# Mutating a nanobody against a Cronobacter glycosyltransferase

The target was a glycosyltransferase from Cronobacter, possibly a single domain of it: MALALSQSDAVITHGGLNTVMDAIASATPLLVVPLAFDQPGVAARVEHCGIGQRISRFAGRRTFARKLKTLLGDDRCRARLVAMQRALA

The starting nanobody, numbered sequentially and not by an antibody scheme, was: QVQLQESGGGLVQAGGSLRLSCAASGNISNAFFIGWYRQAPGKERELVAGIILEAILVYADSVKGRFTISRDNAKNTVYLQMNSLKPEDTAVYYCAVLLPLPGRPSILRLYWGQGTQVTVSS

Predicted structure:
């Protein structure tokens, strides 16, 4: 489920295609919490390409906070997203 | 540096088909984005079709169901199959790929081809 977006925000999502595309269109980093075992390769692609991170829904508060802080401070990730946003505009 | 060369354009009657090819001089399998754009005279360049994150296909509403983007990684080539062509599809078509810069892989650069003309007559 997507949350409201700003330049200082991340999108927290289960990895649905529409939400991922909205995040790219807004150059917003993704934190993907896959549902069950069978989430599609889109979540893996997000992490592999460096525009977001995956996190287990069973991860504790400390792990969640650490990944979110890392993601929000990652200028390289944001630069990749901006480049993708511009290509899609 | 990656160089892109389009081919397959030409003159075709409305309702016809063309297949455009874009040959890349280097490996594009790691591209963050691969796209076909078009630009008609006096108009802004627009995205026609794209492959995002190596897997997600997107199309402009005006071409959905008629155009198909694909690629052949072994040949470093991207294709645009254009069916049911209309006069309003007349444009110069460009391919583009978004790739990490050599030596600075956290920075992405969009590389462009030189374009190929597609003309659809009624």
């Amino acid at each position: 489920m997507a949350l409201a977006l700003s330049q200082s925000d991340a999108v927290i999502t289960h990895g649905g295609l529409n939400t991922v595309m909205d995040a790219i269109a807004s150059a917003t980093p993704l934190l993907v919490v896959p549902l069950a075992f069978d989430q599609p390769g889109v979540a893996a692609r997000v992490e592999h390409c460096g525009i977001g991170q995956r996190i287990s829904r069973f991860a504790g508060r400390r792990t969640f906070a650490r990944k979110l802080k890392t993601l929000l401070g990652d200028d390289r990730c944001r630069a990749r997203l901006v480049a993708m946003q511009r290509a899609l505009a | 540096q990656v160089q892109l060369q389009e081919s397959g354009g030409g003159l075709v009657q409305a309702g016809g088909s063309l297949r455009l090819s874009c040959a890349a001089s280097g490996n594009i399998s790691n591209a963050f984005f691969i796209g076909w754009y078009r630009q008609a005279p006096g108009k802004e360049r627009e995205l026609v079709a794209g492959i995002i994150l190596e897997a997600i296909l997107v199309y402009a509403d005006s071409v959905k169901g008629r155009f198909t983007i694909s690629r052949d990684n072994a040949k470093n080539t991207v294709y645009l199959q254009m069916n049911s062509l209309k006069p309003e599809d007349t444009a110069v078509y460009y391919c583009a790929v978004l790739l990490p810069l050599p030596g600075r892989p956290s920075i992405l650069r969009l590389y462009w081809g030189q374009g190929t003309q597609v003309t659809v007559s009624s």

All structures and binding effects described here were computed, so they should be read as predictions and not as experimental measurements.

## 1. L108->P

With L108->P on the binder, predicted affinity increased relative to the starting design. In CDR3, L108 had rested against the target's helical residues R80 and A83. Proline kept both and also reached A79, while E54 in the binder's CDR2 gained a hydrogen bond to target H48 and a contact with C49. Proline restricts the backbone, so it may have steadied the loop while still presenting a nonpolar surface. This variant became the current lead.

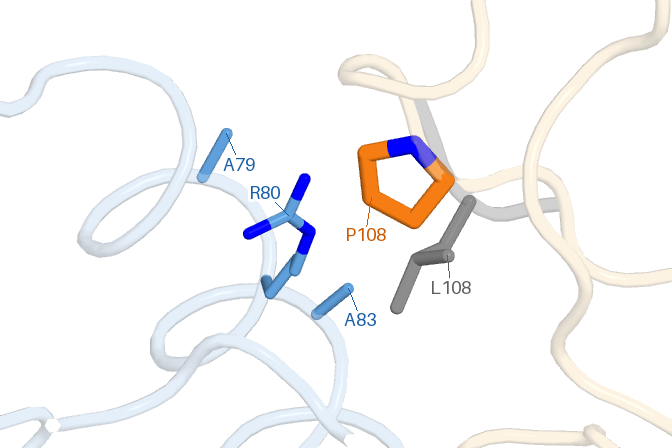
L108->P beside target A79, R80 and A83, with the old side chain in gray, the new one in orange and target residues in blue. Only one of the repeated predictions is pictured each time, with dashes for its possible hydrogen bonds; the discussion ignores those that don't recur across predictions.

## 2. S106->E

Under the S106->E variant, interaction with the target was predicted to be essentially unaffected. The CDR3 serine had lain against target R76, whereas glutamate only grazed R76 and A79. An acidic group near an arginine can form a salt bridge, but none appeared here. The current lead kept its serine.

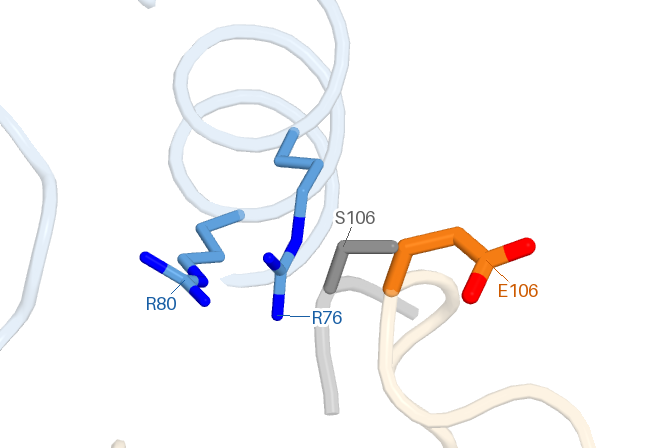
S106->E with target R76 and R80.

## 3. A55->G

A55->G gave a binder predicted to be on par with the current lead. The CDR2 alanine had packed against target R45, and removing its methyl group left only a faint contact. That packing apparently contributed little, and the mutation was not carried forward.

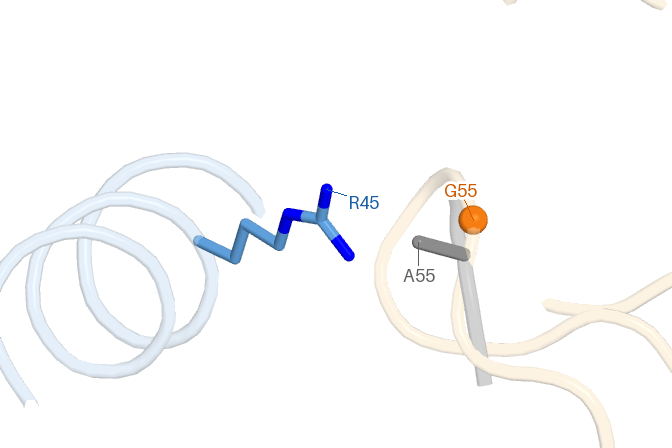
A55->G next to target R45.

## 4. L53->W

With L53->W, computed affinity decreased relative to the current lead. This CDR2 leucine had sat against target C49, I51 and M84. Tryptophan retained those partners, extended to V20, I24 and R45, and made a backbone hydrogen bond to R45.

Elsewhere, however, binder F32 lost target R80, and binder E54 lost both its hydrogen bond to H48 and its contact with C49. Fitting the large ring probably disturbed its neighbours, a reminder to judge a mutation across the whole interface. Leucine stayed.

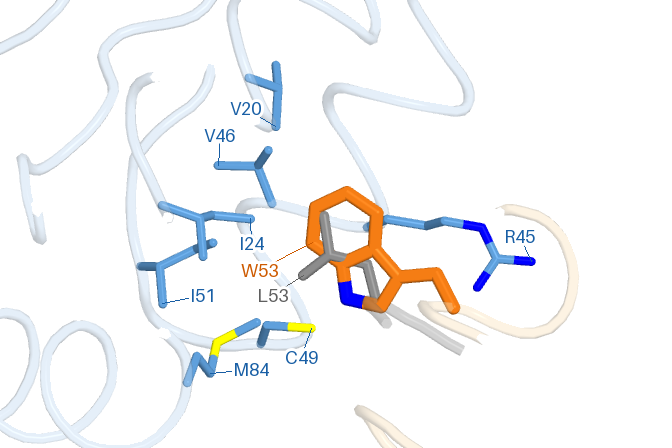
L53->W among target V20, I24, R45, V46, C49, I51 and M84.

## 5. F33->A

Under the F33->A variant, the modelled interaction was strongly disfavoured. In CDR1, F33 had covered the target's A87 and L88, a nonpolar stretch of helix. With alanine, the binder could not be placed on the target with confidence. A methyl group was presumably too small to replace the ring's hydrophobic packing, and the mutation was dropped.

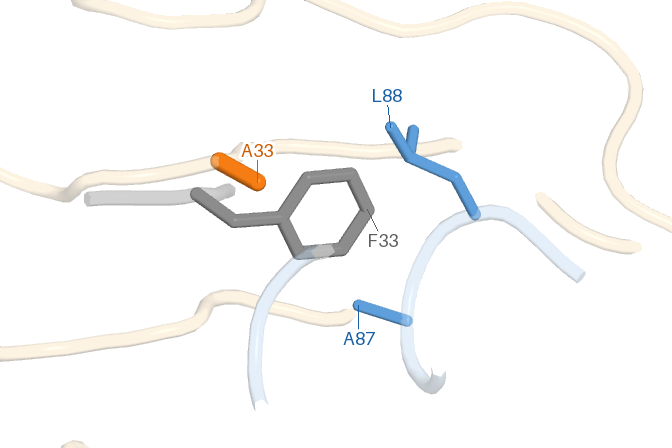
F33->A with target A87 and L88.

## 6. I56->Q

I56->Q gave a binder expected to hold more loosely than the current lead. At this CDR2 position, both isoleucine and glutamine touched target L17, so the contacts alone did not explain the decline. A polar amide may simply have been a poorer neighbour for leucine than a branched hydrocarbon. Isoleucine was retained.

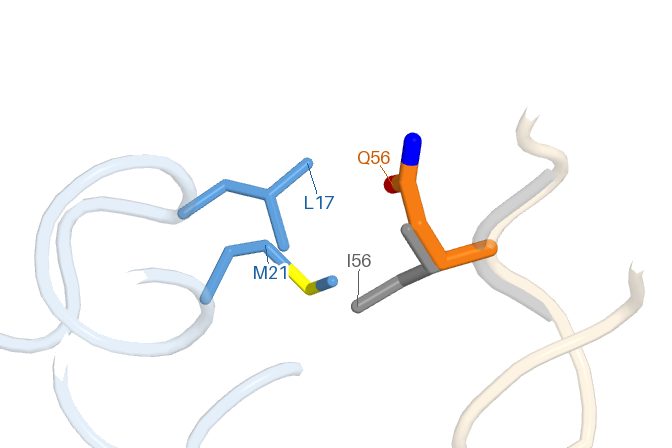
I56->Q near target L17 and M21.

## 7. F32->D

With F32->D on the binder, predicted affinity fell below that of the current lead. The CDR1 phenylalanine had contacted target R80 and M84. Aspartate kept only M84 and formed no salt bridge with R80. Binder E54 did gain a salt bridge to target R45, but evidently this did not compensate. Placing a charge against nonpolar methionine may have been costly, and the mutation was set aside.

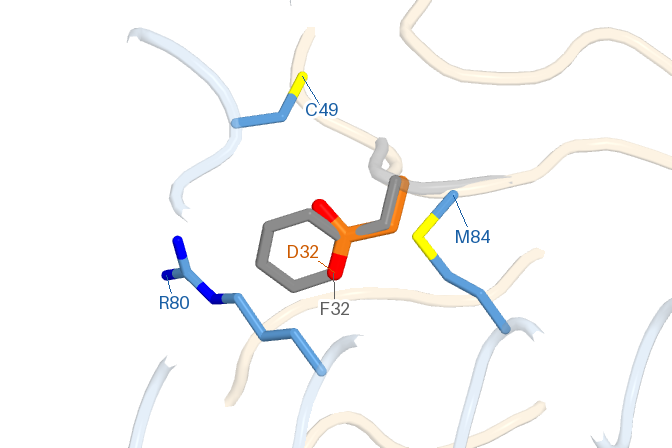
F32->D with target C49, R80 and M84.

## 8. P108->F

Under the P108->F variant, interaction with the target was predicted to be disfavoured. Phenylalanine met target A79, R80 and A83 just as proline had, so no missing partner accounted for the result. The loss of proline's backbone restraint, or the added bulk against the helix, could have been responsible. The current lead kept P108.

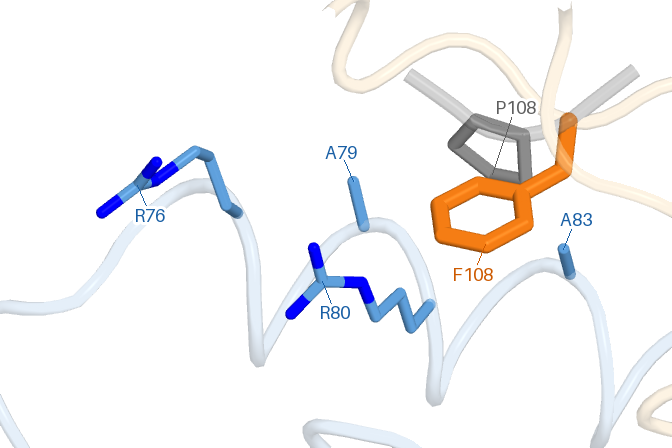
P108->F alongside target R76, A79, R80 and A83.

## 9. L98->V

L98->V gave a binder predicted to be much looser than the current lead. The CDR3 leucine had reached target A83 and M84, whereas the valine variant had no reliable bound arrangement. Valine is also hydrophobic, but it is shorter and branches closer to the backbone. The result suggested that reach and shape mattered here, and leucine stayed.

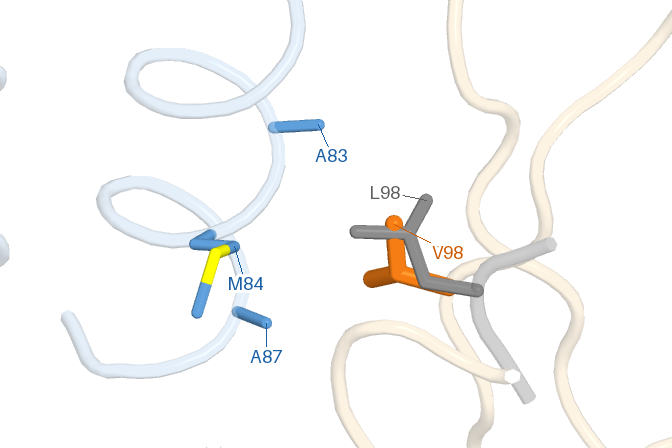
L98->V with target A83, M84 and A87.

## 10. P108->A

With P108->A, computed affinity dropped sharply relative to the current lead. Proline had lain against target A79, R80 and A83, but the alanine complex was too uncertain for its contacts to be read. Proline had now outperformed leucine, phenylalanine and alanine, so small size alone could not explain its advantage. Its ring probably combined rigidity with enough surface for packing, and it was retained.

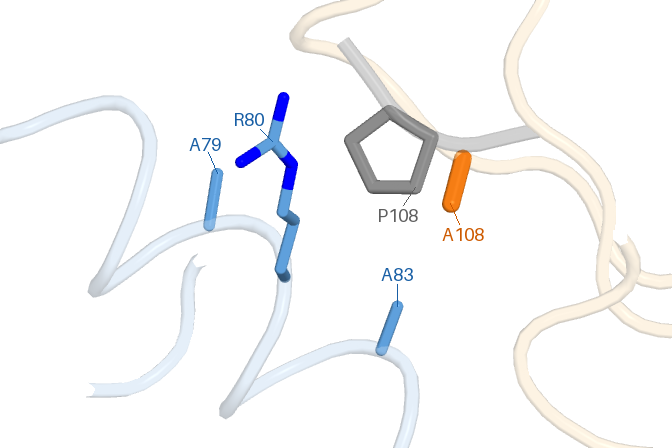
P108->A beside target A79, R80 and A83.

## 11. F32->W

Under the F32->W variant, the modelled interaction was heavily disfavoured. Phenylalanine had fitted against target R80 and M84, while tryptophan left no dependable placement of the binder. The larger ring may have crowded this part of the interface, although without a trustworthy structure that remained an inference. The current lead was unchanged.

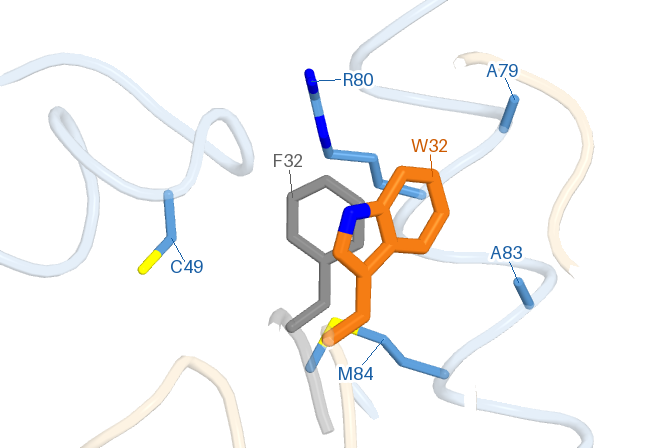
F32->W among target C49, A79, R80, A83 and M84.

## 12. I52->V

I52->V gave a binder predicted to be tighter than the current lead. In CDR2, isoleucine had touched target M21 and L88, and valine touched only M21. Losing a contact did not explain the gain. Perhaps the shorter side chain, still branched and nonpolar, let the surrounding residues settle more comfortably. The current lead now carried L108->P + I52->V.

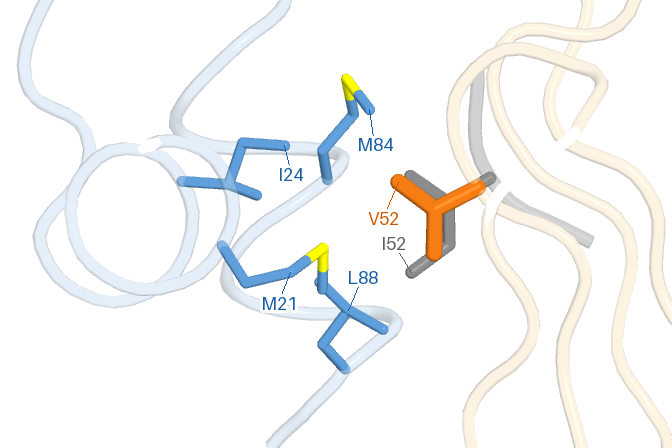
I52->V with target M21, I24, M84 and L88.

## 13. F33->W

With F33->W on the binder, predicted affinity decreased relative to the current lead. Tryptophan preserved the contacts with target A87 and L88, but the binder's framework residue L47 lost L88, and binder I56 lost target M21. Taken with the alanine result, this suggested that position 33 needed a substantial ring but had little room for a larger one. Phenylalanine stayed.

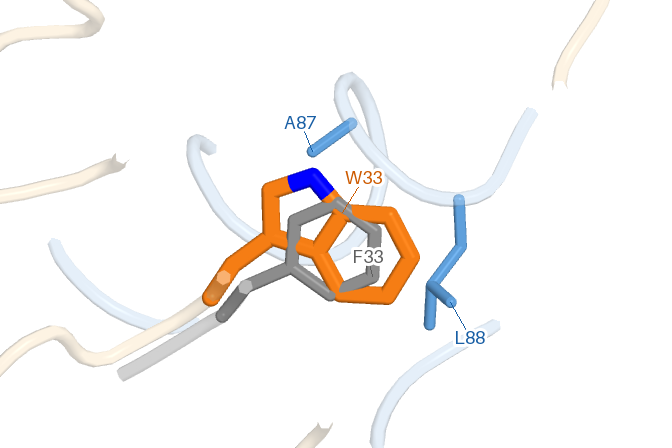
F33->W next to target A87 and L88.

## 14. S106->D

Under the S106->D variant, the computed interaction was about the same. In the current lead, serine touched target R76 and formed a hydrogen bond with it. Aspartate kept the contact and replaced that bond with a salt bridge. Charged groups must shed some water to pair, which may have cancelled the benefit. Like glutamate before it, aspartate was not adopted.

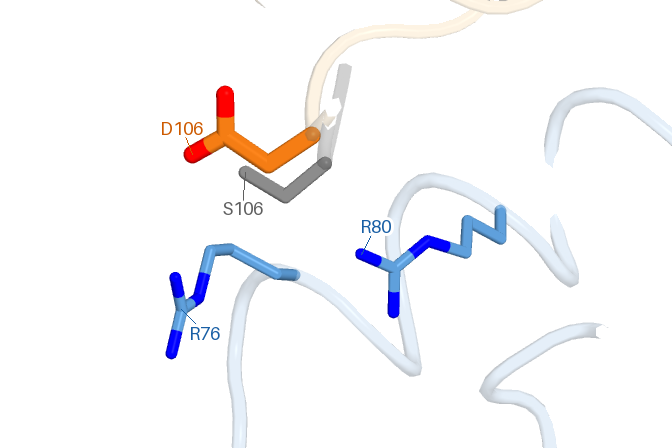
S106->D with target R76 and R80.

## 15. L53->D

L53->D gave a binder expected to be far looser than the current lead. Leucine had nestled among target I24, R45, C49, I51 and M84, and with aspartate no convincing complex emerged. Despite the arginine, these surroundings were mostly nonpolar, so burying a carboxylate there was probably expensive. Leucine, having fared better than both a bulkier and a charged replacement, was kept.

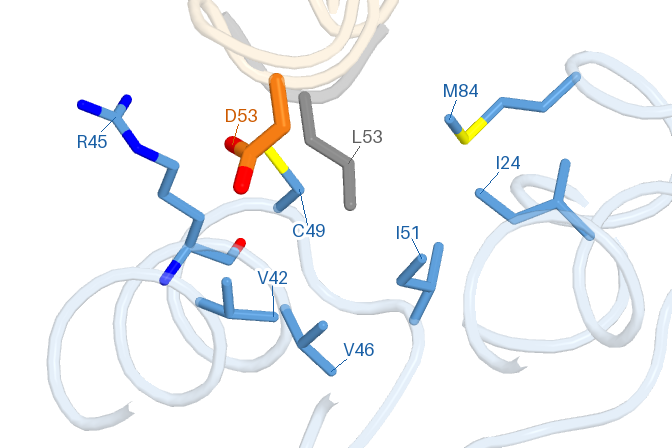
L53->D laid onto the earlier design's pose, among target I24, V42, R45, V46, C49, I51 and M84.

## 16. F32->A

With F32->A, predicted affinity increased greatly relative to the current lead. Phenylalanine had contacted target C49, R80 and M84, and alanine kept R80 and M84. Elsewhere in the binder, N30 gained a contact with target H48, L98 with R80, and P102 with C49. In exchange, binder L53 lost target M84, L98 lost A83, and S106 no longer packed against R76.

Removing the ring plausibly allowed CDR1 and CDR3 to reseat on the target. That reading also fitted the other mutations here, since tryptophan added bulk and aspartate reduced it only by introducing a charge. The mutation was carried forward.

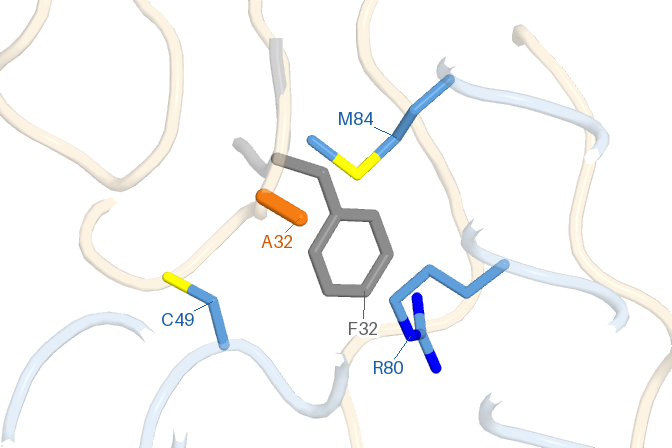
F32->A beside target C49, R80 and M84.

## The final design and what the target favoured

The best design overall carried F32->A + I52->V + L108->P. It was predicted to bind far better than the starting nanobody, and its interface was modelled with confidence.

Its sequence was: QVQLQESGGGLVQAGGSLRLSCAASGNISNAAFIGWYRQAPGKERELVAGIVLEAILVYADSVKGRFTISRDNAKNTVYLQMNSLKPEDTAVYYCAVLLPLPGRPSIPRLYWGQGTQVTVSS

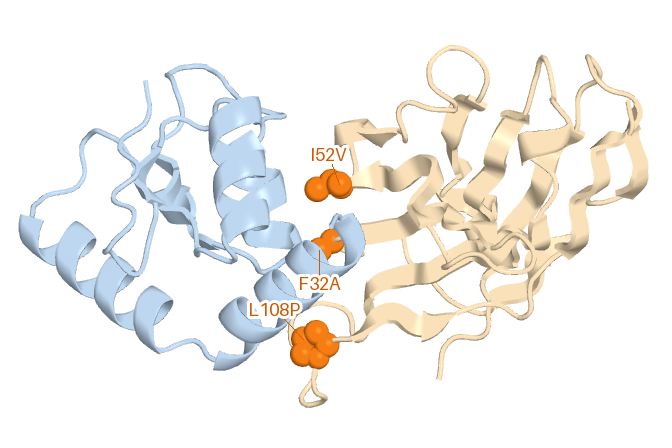
The whole final complex, with the target in pale blue, the binder in pale orange and the side chains from F32->A + I52->V + L108->P as orange spheres.

The predictions favoured closely fitted nonpolar side chains against this largely helical site. The binder's F33, L53, L98 and P108 appeared to carry the interface, since a substitution at each could leave the complex without a reliable structure. Position 33 was best served by a phenyl ring over target A87 and L88, and position 53 by leucine against C49 and I51. Position 98 favoured leucine's reach toward target M84, and position 108 a rigid proline beside A79 and R80.

Around these, the predictions preferred a small, uncharged alanine at binder position 32, facing target R80 and M84. They also favoured valine at 52 against target M21 and L88, the latter contact being present again in the final complex, and isoleucine at 56 against L17 and M21. Hydrogen bonds from binder Y37 to the backbone of target A87 and from binder E54 to target H48 accompanied this packing, although neither binder residue was mutated to test its importance.

The changes to avoid, according to the predictions, were tryptophan at binder positions 32, 33 or 53, aspartate at 32 or 53, and glutamine at 56. Shortening F33 or L98 and exchanging P108 were also unfavourable. Acidic residues at 106 and glycine at 55 made little difference. Overall, predicted binding depended more on the size and shape that suited each position than on adding contacts or charge pairs.